The target is a DNA-binding protein, or one domain of it: MSSKSNWPGHTPLPKGLAAPARRALAHEGIETLEQLAEFGEVELTKLHGMGPVALAQLEDAMEESGISYGTG

We start from this nanobody binder: EVQLVESGGGLVQPGGSLRLSCAASGSTIIIYMSAWYRQAPGKGRELVAGITRGGRTKYADSVKGRFTISRDNAKNTLYLQMNSLRPEDTAVYYCAFAGAVEPGAPLRDYWGQGTLVTVSS

Every structure and every effect we discuss comes from a computed model of the complex, and none has been measured.

## Variant 1: positions 96 and 109

Numbering sequentially along each chain, we begin in the binder's CDR3 loop, with methionine in place of Ala96 and asparagine in place of Asp109. This variant is predicted to bind worse. In the parent sequence, our best design so far, both residues rest against target Pro52, and Asp109 also touches target Val53 and hydrogen-bonds to its backbone. The variant cannot be placed on the target with confidence. Methionine may crowd the proline, or the lost charge may matter, but we cannot separate the two. Neither edit is kept.

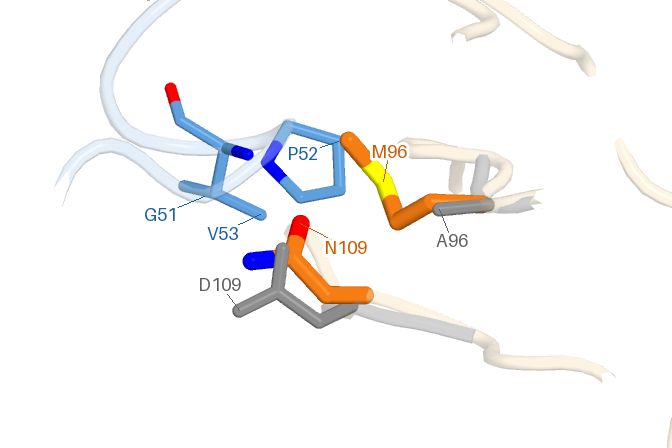
Met96 and Asn109 (orange) replace alanine and aspartate (gray), laid onto the parent's pose beside target Gly51, Pro52 and Val53 (blue). Here and below, any dashes link polar atoms that lie close in one sampled model; some don't hold up in repeat predictions, and the text doesn't count them.

## Variant 2: position 109

With tyrosine in place of the binder's Asp109, the predicted effect is negative. Aspartate fits closely against target Pro52 and Val53, whereas the variant has no reliable docked arrangement. Perhaps an aromatic ring is too bulky for a spot so near the target's backbone. We keep the parent sequence.

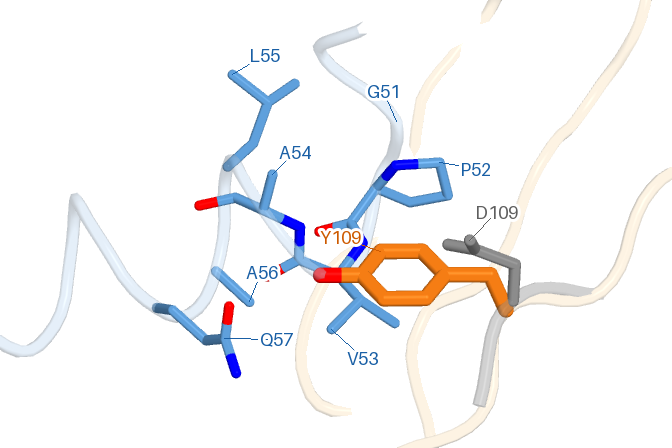
Tyrosine in place of Asp109, laid onto the parent's pose, with target residues Gly51 through Gln57.

## Variant 3: position 58

Moving to CDR2, arginine in place of Lys58 gives a variant that is predicted to bind worse. The lysine forms salt bridges with target Glu41 and Glu59. Arginine preserves the positive charge, yet the modelled complex becomes uncertain, which suggests that shape matters here and that arginine's long reach and broad tip fit poorly. Lysine stays.

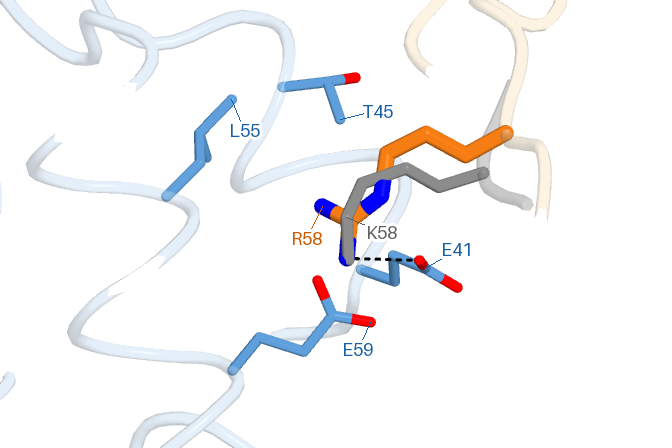
Arginine in place of Lys58, near target Glu41, Thr45, Leu55 and Glu59.

## Variant 4: position 52

Now consider tyrosine in place of Thr52, also in CDR2. The predicted effect is positive. Threonine touches only target Glu59, while tyrosine lies across Leu55, Ala56 and Glu59 of the same helix. Nearby, binder Met33 lets go of target Ala56, and binder Lys58 trades its salt bridge to target Glu59 for contact with target Thr45. Covering the helix's nonpolar surface with a ring probably outweighs those losses. This variant becomes the parent sequence.

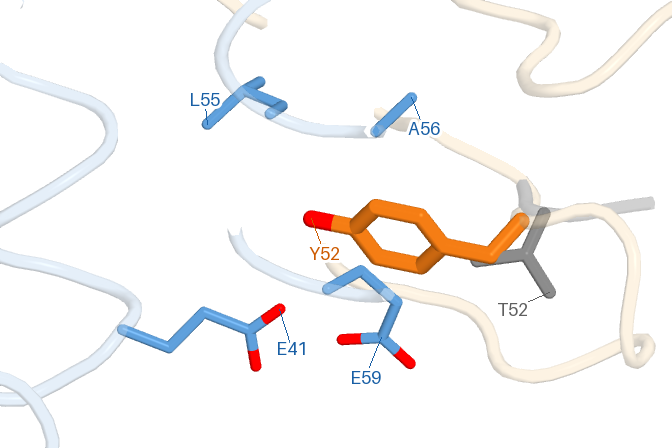
Tyrosine in place of Thr52, with target Glu41, Leu55, Ala56 and Glu59.

## Variant 5: position 33

In CDR1, glutamate in place of Met33 has a strongly negative predicted effect. Methionine nestles against target Pro52 and Leu55, both nonpolar, and with glutamate no trustworthy placement emerges. The likely cost is burying a charge where nothing compensates it for the water it loses. We drop the edit.

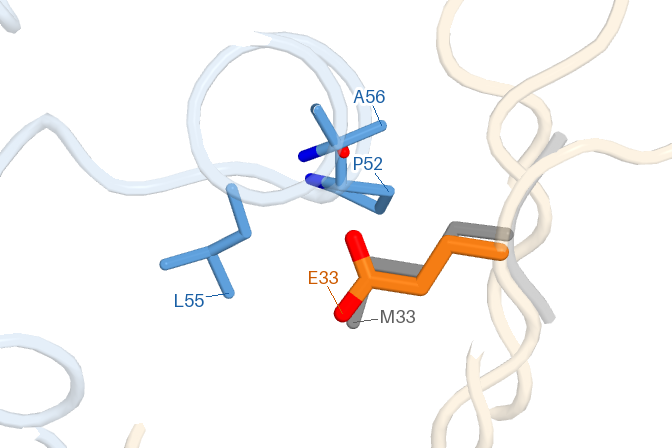
Glutamate in place of Met33, beside target Pro52, Leu55 and Ala56.

## Variant 6: position 59

What about arginine in place of the binder's Tyr59? Predicted binding is essentially unchanged. This CDR2 tyrosine only grazes target Val42, and arginine finds no lasting partner on the target. The position seems too peripheral for even this large chemical change to register, and the parent sequence stands.

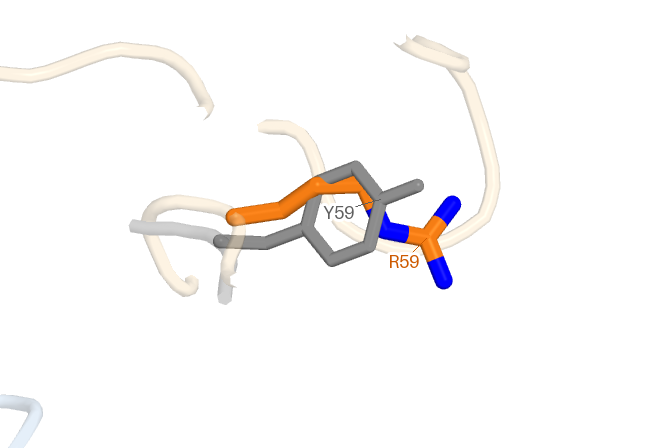
Arginine in place of binder Tyr59, with no target residue close enough to draw.

## Variant 7: position 56

The variant with tyrosine in place of Arg56, in CDR2, is predicted to bind about as well as the parent sequence. Arginine's salt bridges to target Glu41 and Glu59 give way to simple packing against Glu59. Meanwhile, binder Met33 regains target Ala56, and binder Lys58 leaves target Thr45 and recovers its bridge to target Glu59. With lysine pairing with both glutamates, it may be covering for the missing arginine. The edit is not carried forward.

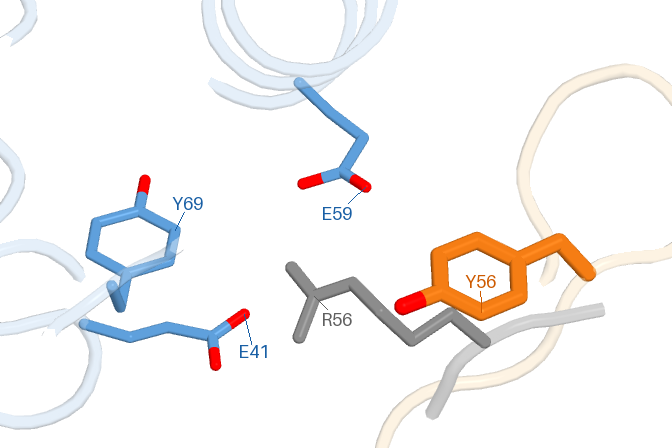
Tyrosine in place of Arg56, with target Glu41, Glu59 and Tyr69.

## Variant 8: positions 32 and 107

Here we have phenylalanine in place of Tyr32 in CDR1 and isoleucine in place of Leu107 in CDR3. Together, their predicted effect is positive. The contacts do not tell us why. Either ring at 32 just brushes target Ala56 and Asp60, either side chain at 107 sits against target Val53, and binder Lys58 even loses its salt bridge to target Glu41. We cannot credit one edit over the other, and both enter the parent sequence.

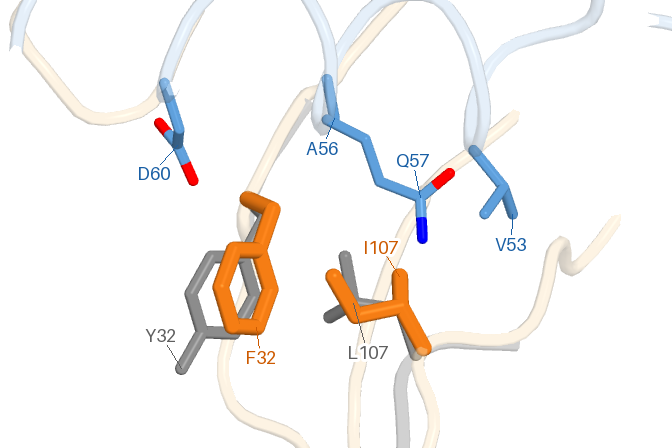
Phenylalanine in place of Tyr32 and isoleucine in place of Leu107, with target Val53, Ala56, Gln57 and Asp60.

## Variant 9: position 52

Threonine in place of Tyr52 restores the binder's original residue, and the variant is predicted to bind much worse. By now the tyrosine hydrogen-bonds to target Glu41 as well as covering target Leu55, Ala56 and Glu59. With threonine, the docking is unreliable. Since the starting design docks with threonine, the interface appears to have grown dependent on the ring. Tyrosine stays.

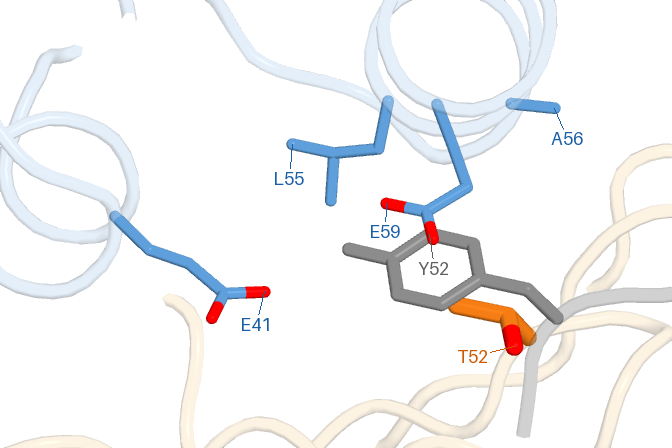
Threonine in place of Tyr52, near target Glu41, Leu55, Ala56 and Glu59.

## Variant 10: position 52

For asparagine in place of the binder's Tyr52, the predicted effect is large and negative. There is no dependable complex from which to read new contacts. Asparagine can form hydrogen bonds, but it is probably too short to reach target Glu41 and too polar to replace a ring over target Leu55 and Ala56. We set it aside.

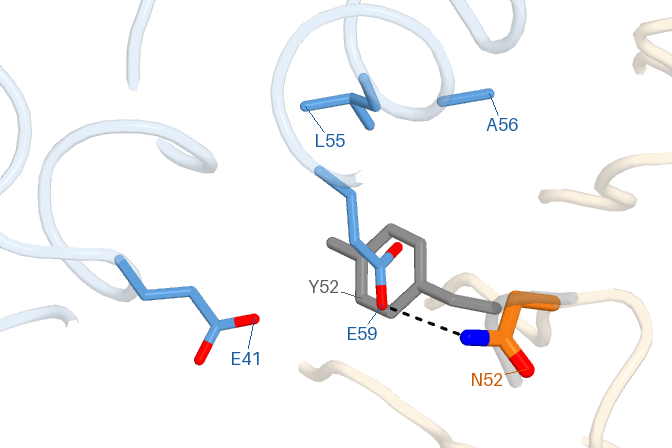
Asparagine in place of Tyr52, with target Glu41, Leu55, Ala56 and Glu59.

## Variant 11: position 56

We return to tyrosine in place of Arg56, now in a binder carrying Phe32 and Ile107. This time the variant is predicted to bind far worse. The arginine that bridges target Glu41 and Glu59 is gone, and so is confidence in the binder's placement. Recall that binder Lys58 no longer bridges either glutamate in the parent sequence, so arginine may now lack a backup. An edit that is neutral in one background can be costly in another, and we retain Arg56.

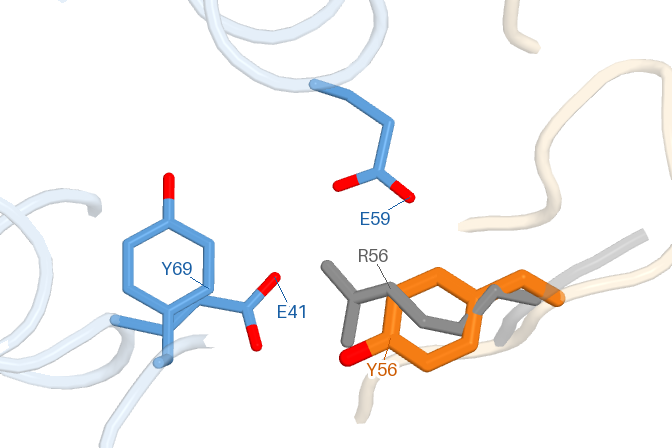
Tyrosine in place of Arg56, laid onto the parent's pose, with target Glu41, Glu59 and Tyr69.

## Variant 12: position 109

With glutamate in place of Asp109 in CDR3, the nanobody is predicted to bind better. In the current parent sequence, aspartate only skims target Pro52 and Val53, whereas glutamate settles against both. Its extra methylene plausibly supplies the reach while preserving the charge and avoiding the bulk of the tyrosine we saw here earlier. Glu109 is carried forward.

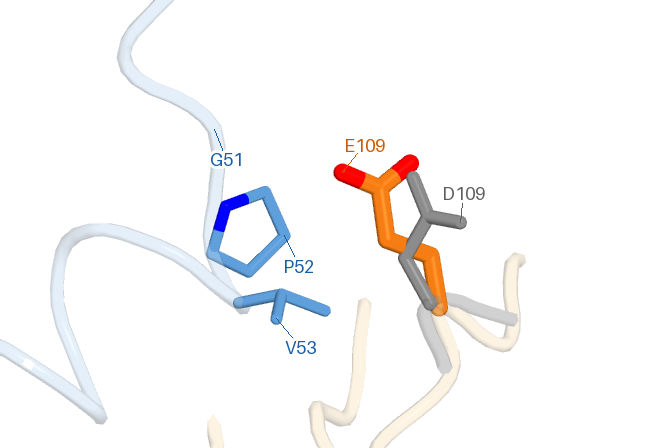
Glutamate in place of Asp109, beside target Gly51, Pro52 and Val53.

## Variant 13: position 52

Asparagine in place of Tyr52 comes up again, this time in the binder with Glu109. The predicted effect is still strongly negative. Without tyrosine's hydrogen bond to target Glu41 and its packing along the helix, no convincing complex appears. The closer fit in CDR3 seemingly cannot make up for this loss in CDR2, so the parent sequence is unchanged.

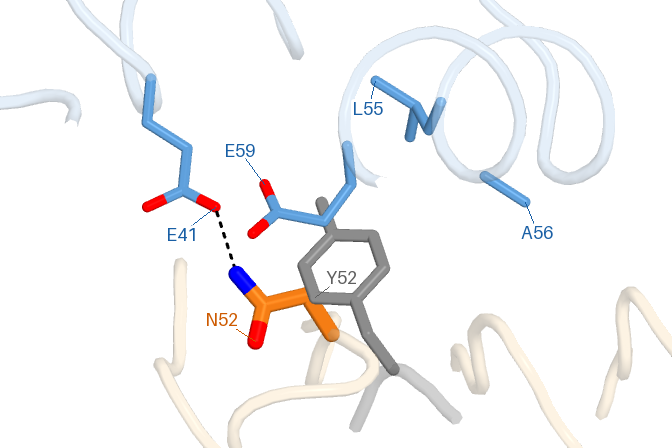
Asparagine in place of Tyr52, shown among target Glu41, Leu55, Ala56 and Glu59.

## Variant 14: position 107

Next is glutamate in place of Ile107, in CDR3. This variant is predicted to bind worse. Both side chains lie against target Val53, so the contact survives, but its chemistry differs. Valine offers a carboxylate nothing to pair with and presumably suits a hydrocarbon neighbour such as leucine or isoleucine. We keep Ile107.

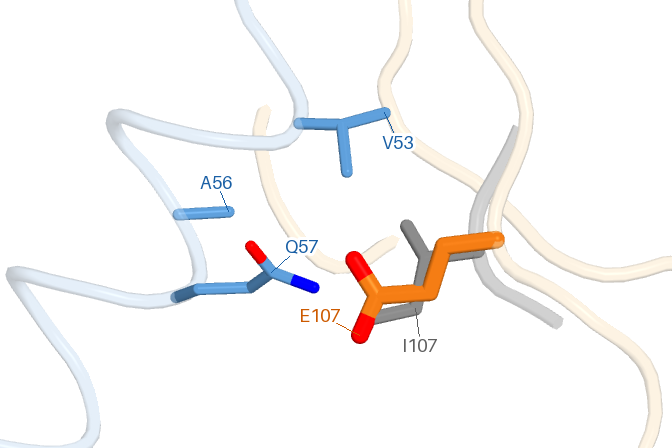
Glutamate in place of Ile107, with target Val53, Ala56 and Gln57.

## Variant 15: position 58

Histidine in place of the binder's Lys58 has a positive predicted effect. At this stage lysine leans on target Glu41 and Val42 without forming a salt bridge. Histidine keeps both contacts, adds target Thr45 and hydrogen-bonds to Glu41. Taken with the earlier arginine result, this suggests that a compact polar ring serves the site better than a long, charged chain. His58 joins the parent sequence.

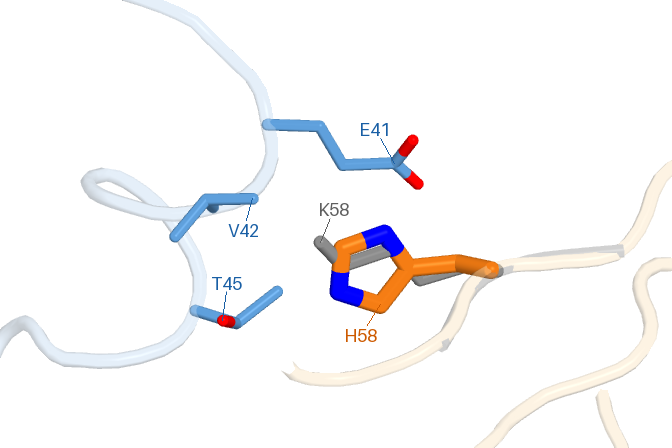
Histidine in place of Lys58, beside target Glu41, Val42 and Thr45.

## Variant 16: position 52

With glutamine in place of Tyr52, the nanobody is predicted to bind much worse. Glutamine touches target Glu59 and hydrogen-bonds to the backbone of target Leu55, but gives up the packing on Leu55 and Ala56 and the bond to Glu41. The losses spread: binder Arg53 loses its salt bridge to target Asp60, and binder His58 and Asp61 both part from target Val42. We can infer that tyrosine helps seat its neighbours too, and it remains in place.

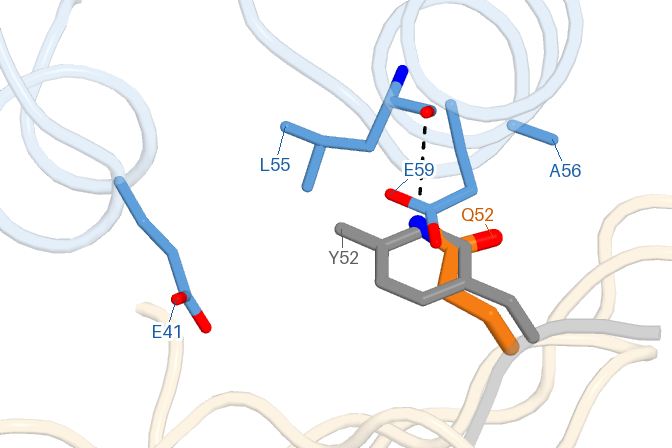
Glutamine in place of Tyr52, with target Glu41, Leu55, Ala56 and Glu59.

## Variant 17: position 52

And alanine in place of the binder's Tyr52? The predicted effect is strongly negative, and the binder's position on the target becomes uncertain. A methyl group is nonpolar, but it can hardly span target Leu55, Ala56 and Glu59, and it offers target Glu41 no hydrogen bond. So the trouble with the other replacements is unlikely to be polarity alone. The edit is discarded.

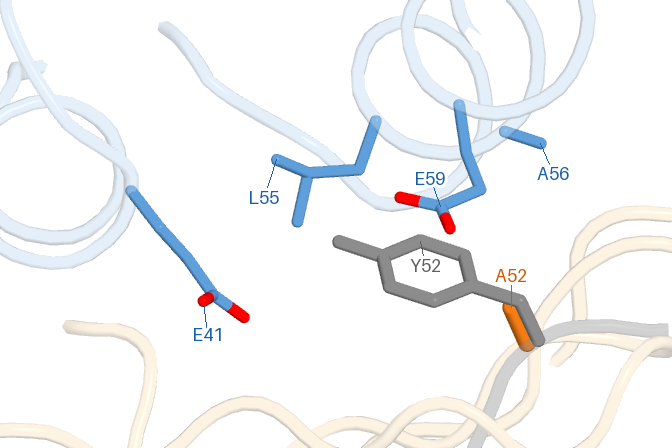
Alanine in place of Tyr52, near target Glu41, Leu55, Ala56 and Glu59.

## Variant 18: positions 56 and 58

This variant pairs phenylalanine in place of Arg56 with serine in place of His58, both in CDR2. It is predicted to bind far worse. Phenylalanine still touches target Glu41, Glu59 and Tyr69, but cannot form arginine's salt bridges. Serine merely touches Glu41, losing histidine's hydrogen bond and its contacts with target Val42 and Thr45. Binder Tyr52 loses its bond to Glu41 as well. Stripping that glutamate of polar partners is a likely cause, though we cannot divide the blame between the edits. Neither is kept.

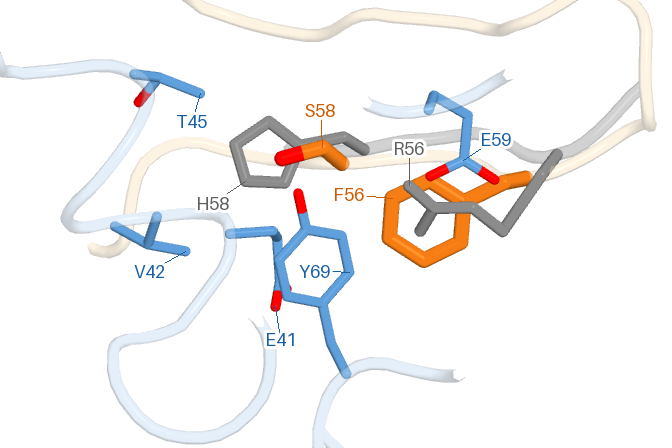
Phenylalanine in place of Arg56 and serine in place of His58, with target Glu41, Val42, Thr45, Glu59 and Tyr69.

## What the predictions favor

Our best design is variant 15, which carries Phe32, Tyr52, His58, Ile107 and Glu109. Its interface is modelled with confidence, and it is predicted to bind far better than the starting nanobody.

Here is its sequence: EVQLVESGGGLVQPGGSLRLSCAASGSTIIIFMSAWYRQAPGKGRELVAGIYRGGRTHYADSVKGRFTISRDNAKNTLYLQMNSLRPEDTAVYYCAFAGAVEPGAPIREYWGQGTLVTVSS

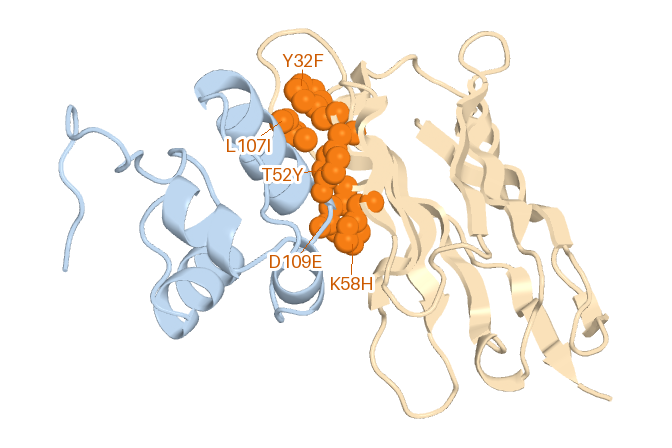
The final complex, with the target pale blue, the binder pale orange and the side chains that differ from the start as orange spheres.

So what does this target want? In CDR2, the predictions favor tyrosine at 52, with its ring over target Leu55, Ala56 and Glu59 and a hydrogen bond to target Glu41. They favor arginine at 56 to bridge those two glutamates, and histidine at 58 to bond to Glu41 while fitting against target Val42 and Thr45. Binder Arg53 adds a salt bridge to target Asp60, though no edit tests it directly.

Around target Pro52, Val53 and Leu55, the predictions favor nonpolar partners: methionine at binder position 33 and an aliphatic side chain at 107, where isoleucine's advantage is seen only together with Phe32. At binder position 109, they prefer glutamate, which reaches Pro52 and Val53.

They argue against smaller residues at binder position 52, glutamate at 33 or 107, tyrosine at 109 and arginine at 58. They also caution against an aromatic ring at 56, especially when no neighbour can take over the salt bridges to the target's glutamates.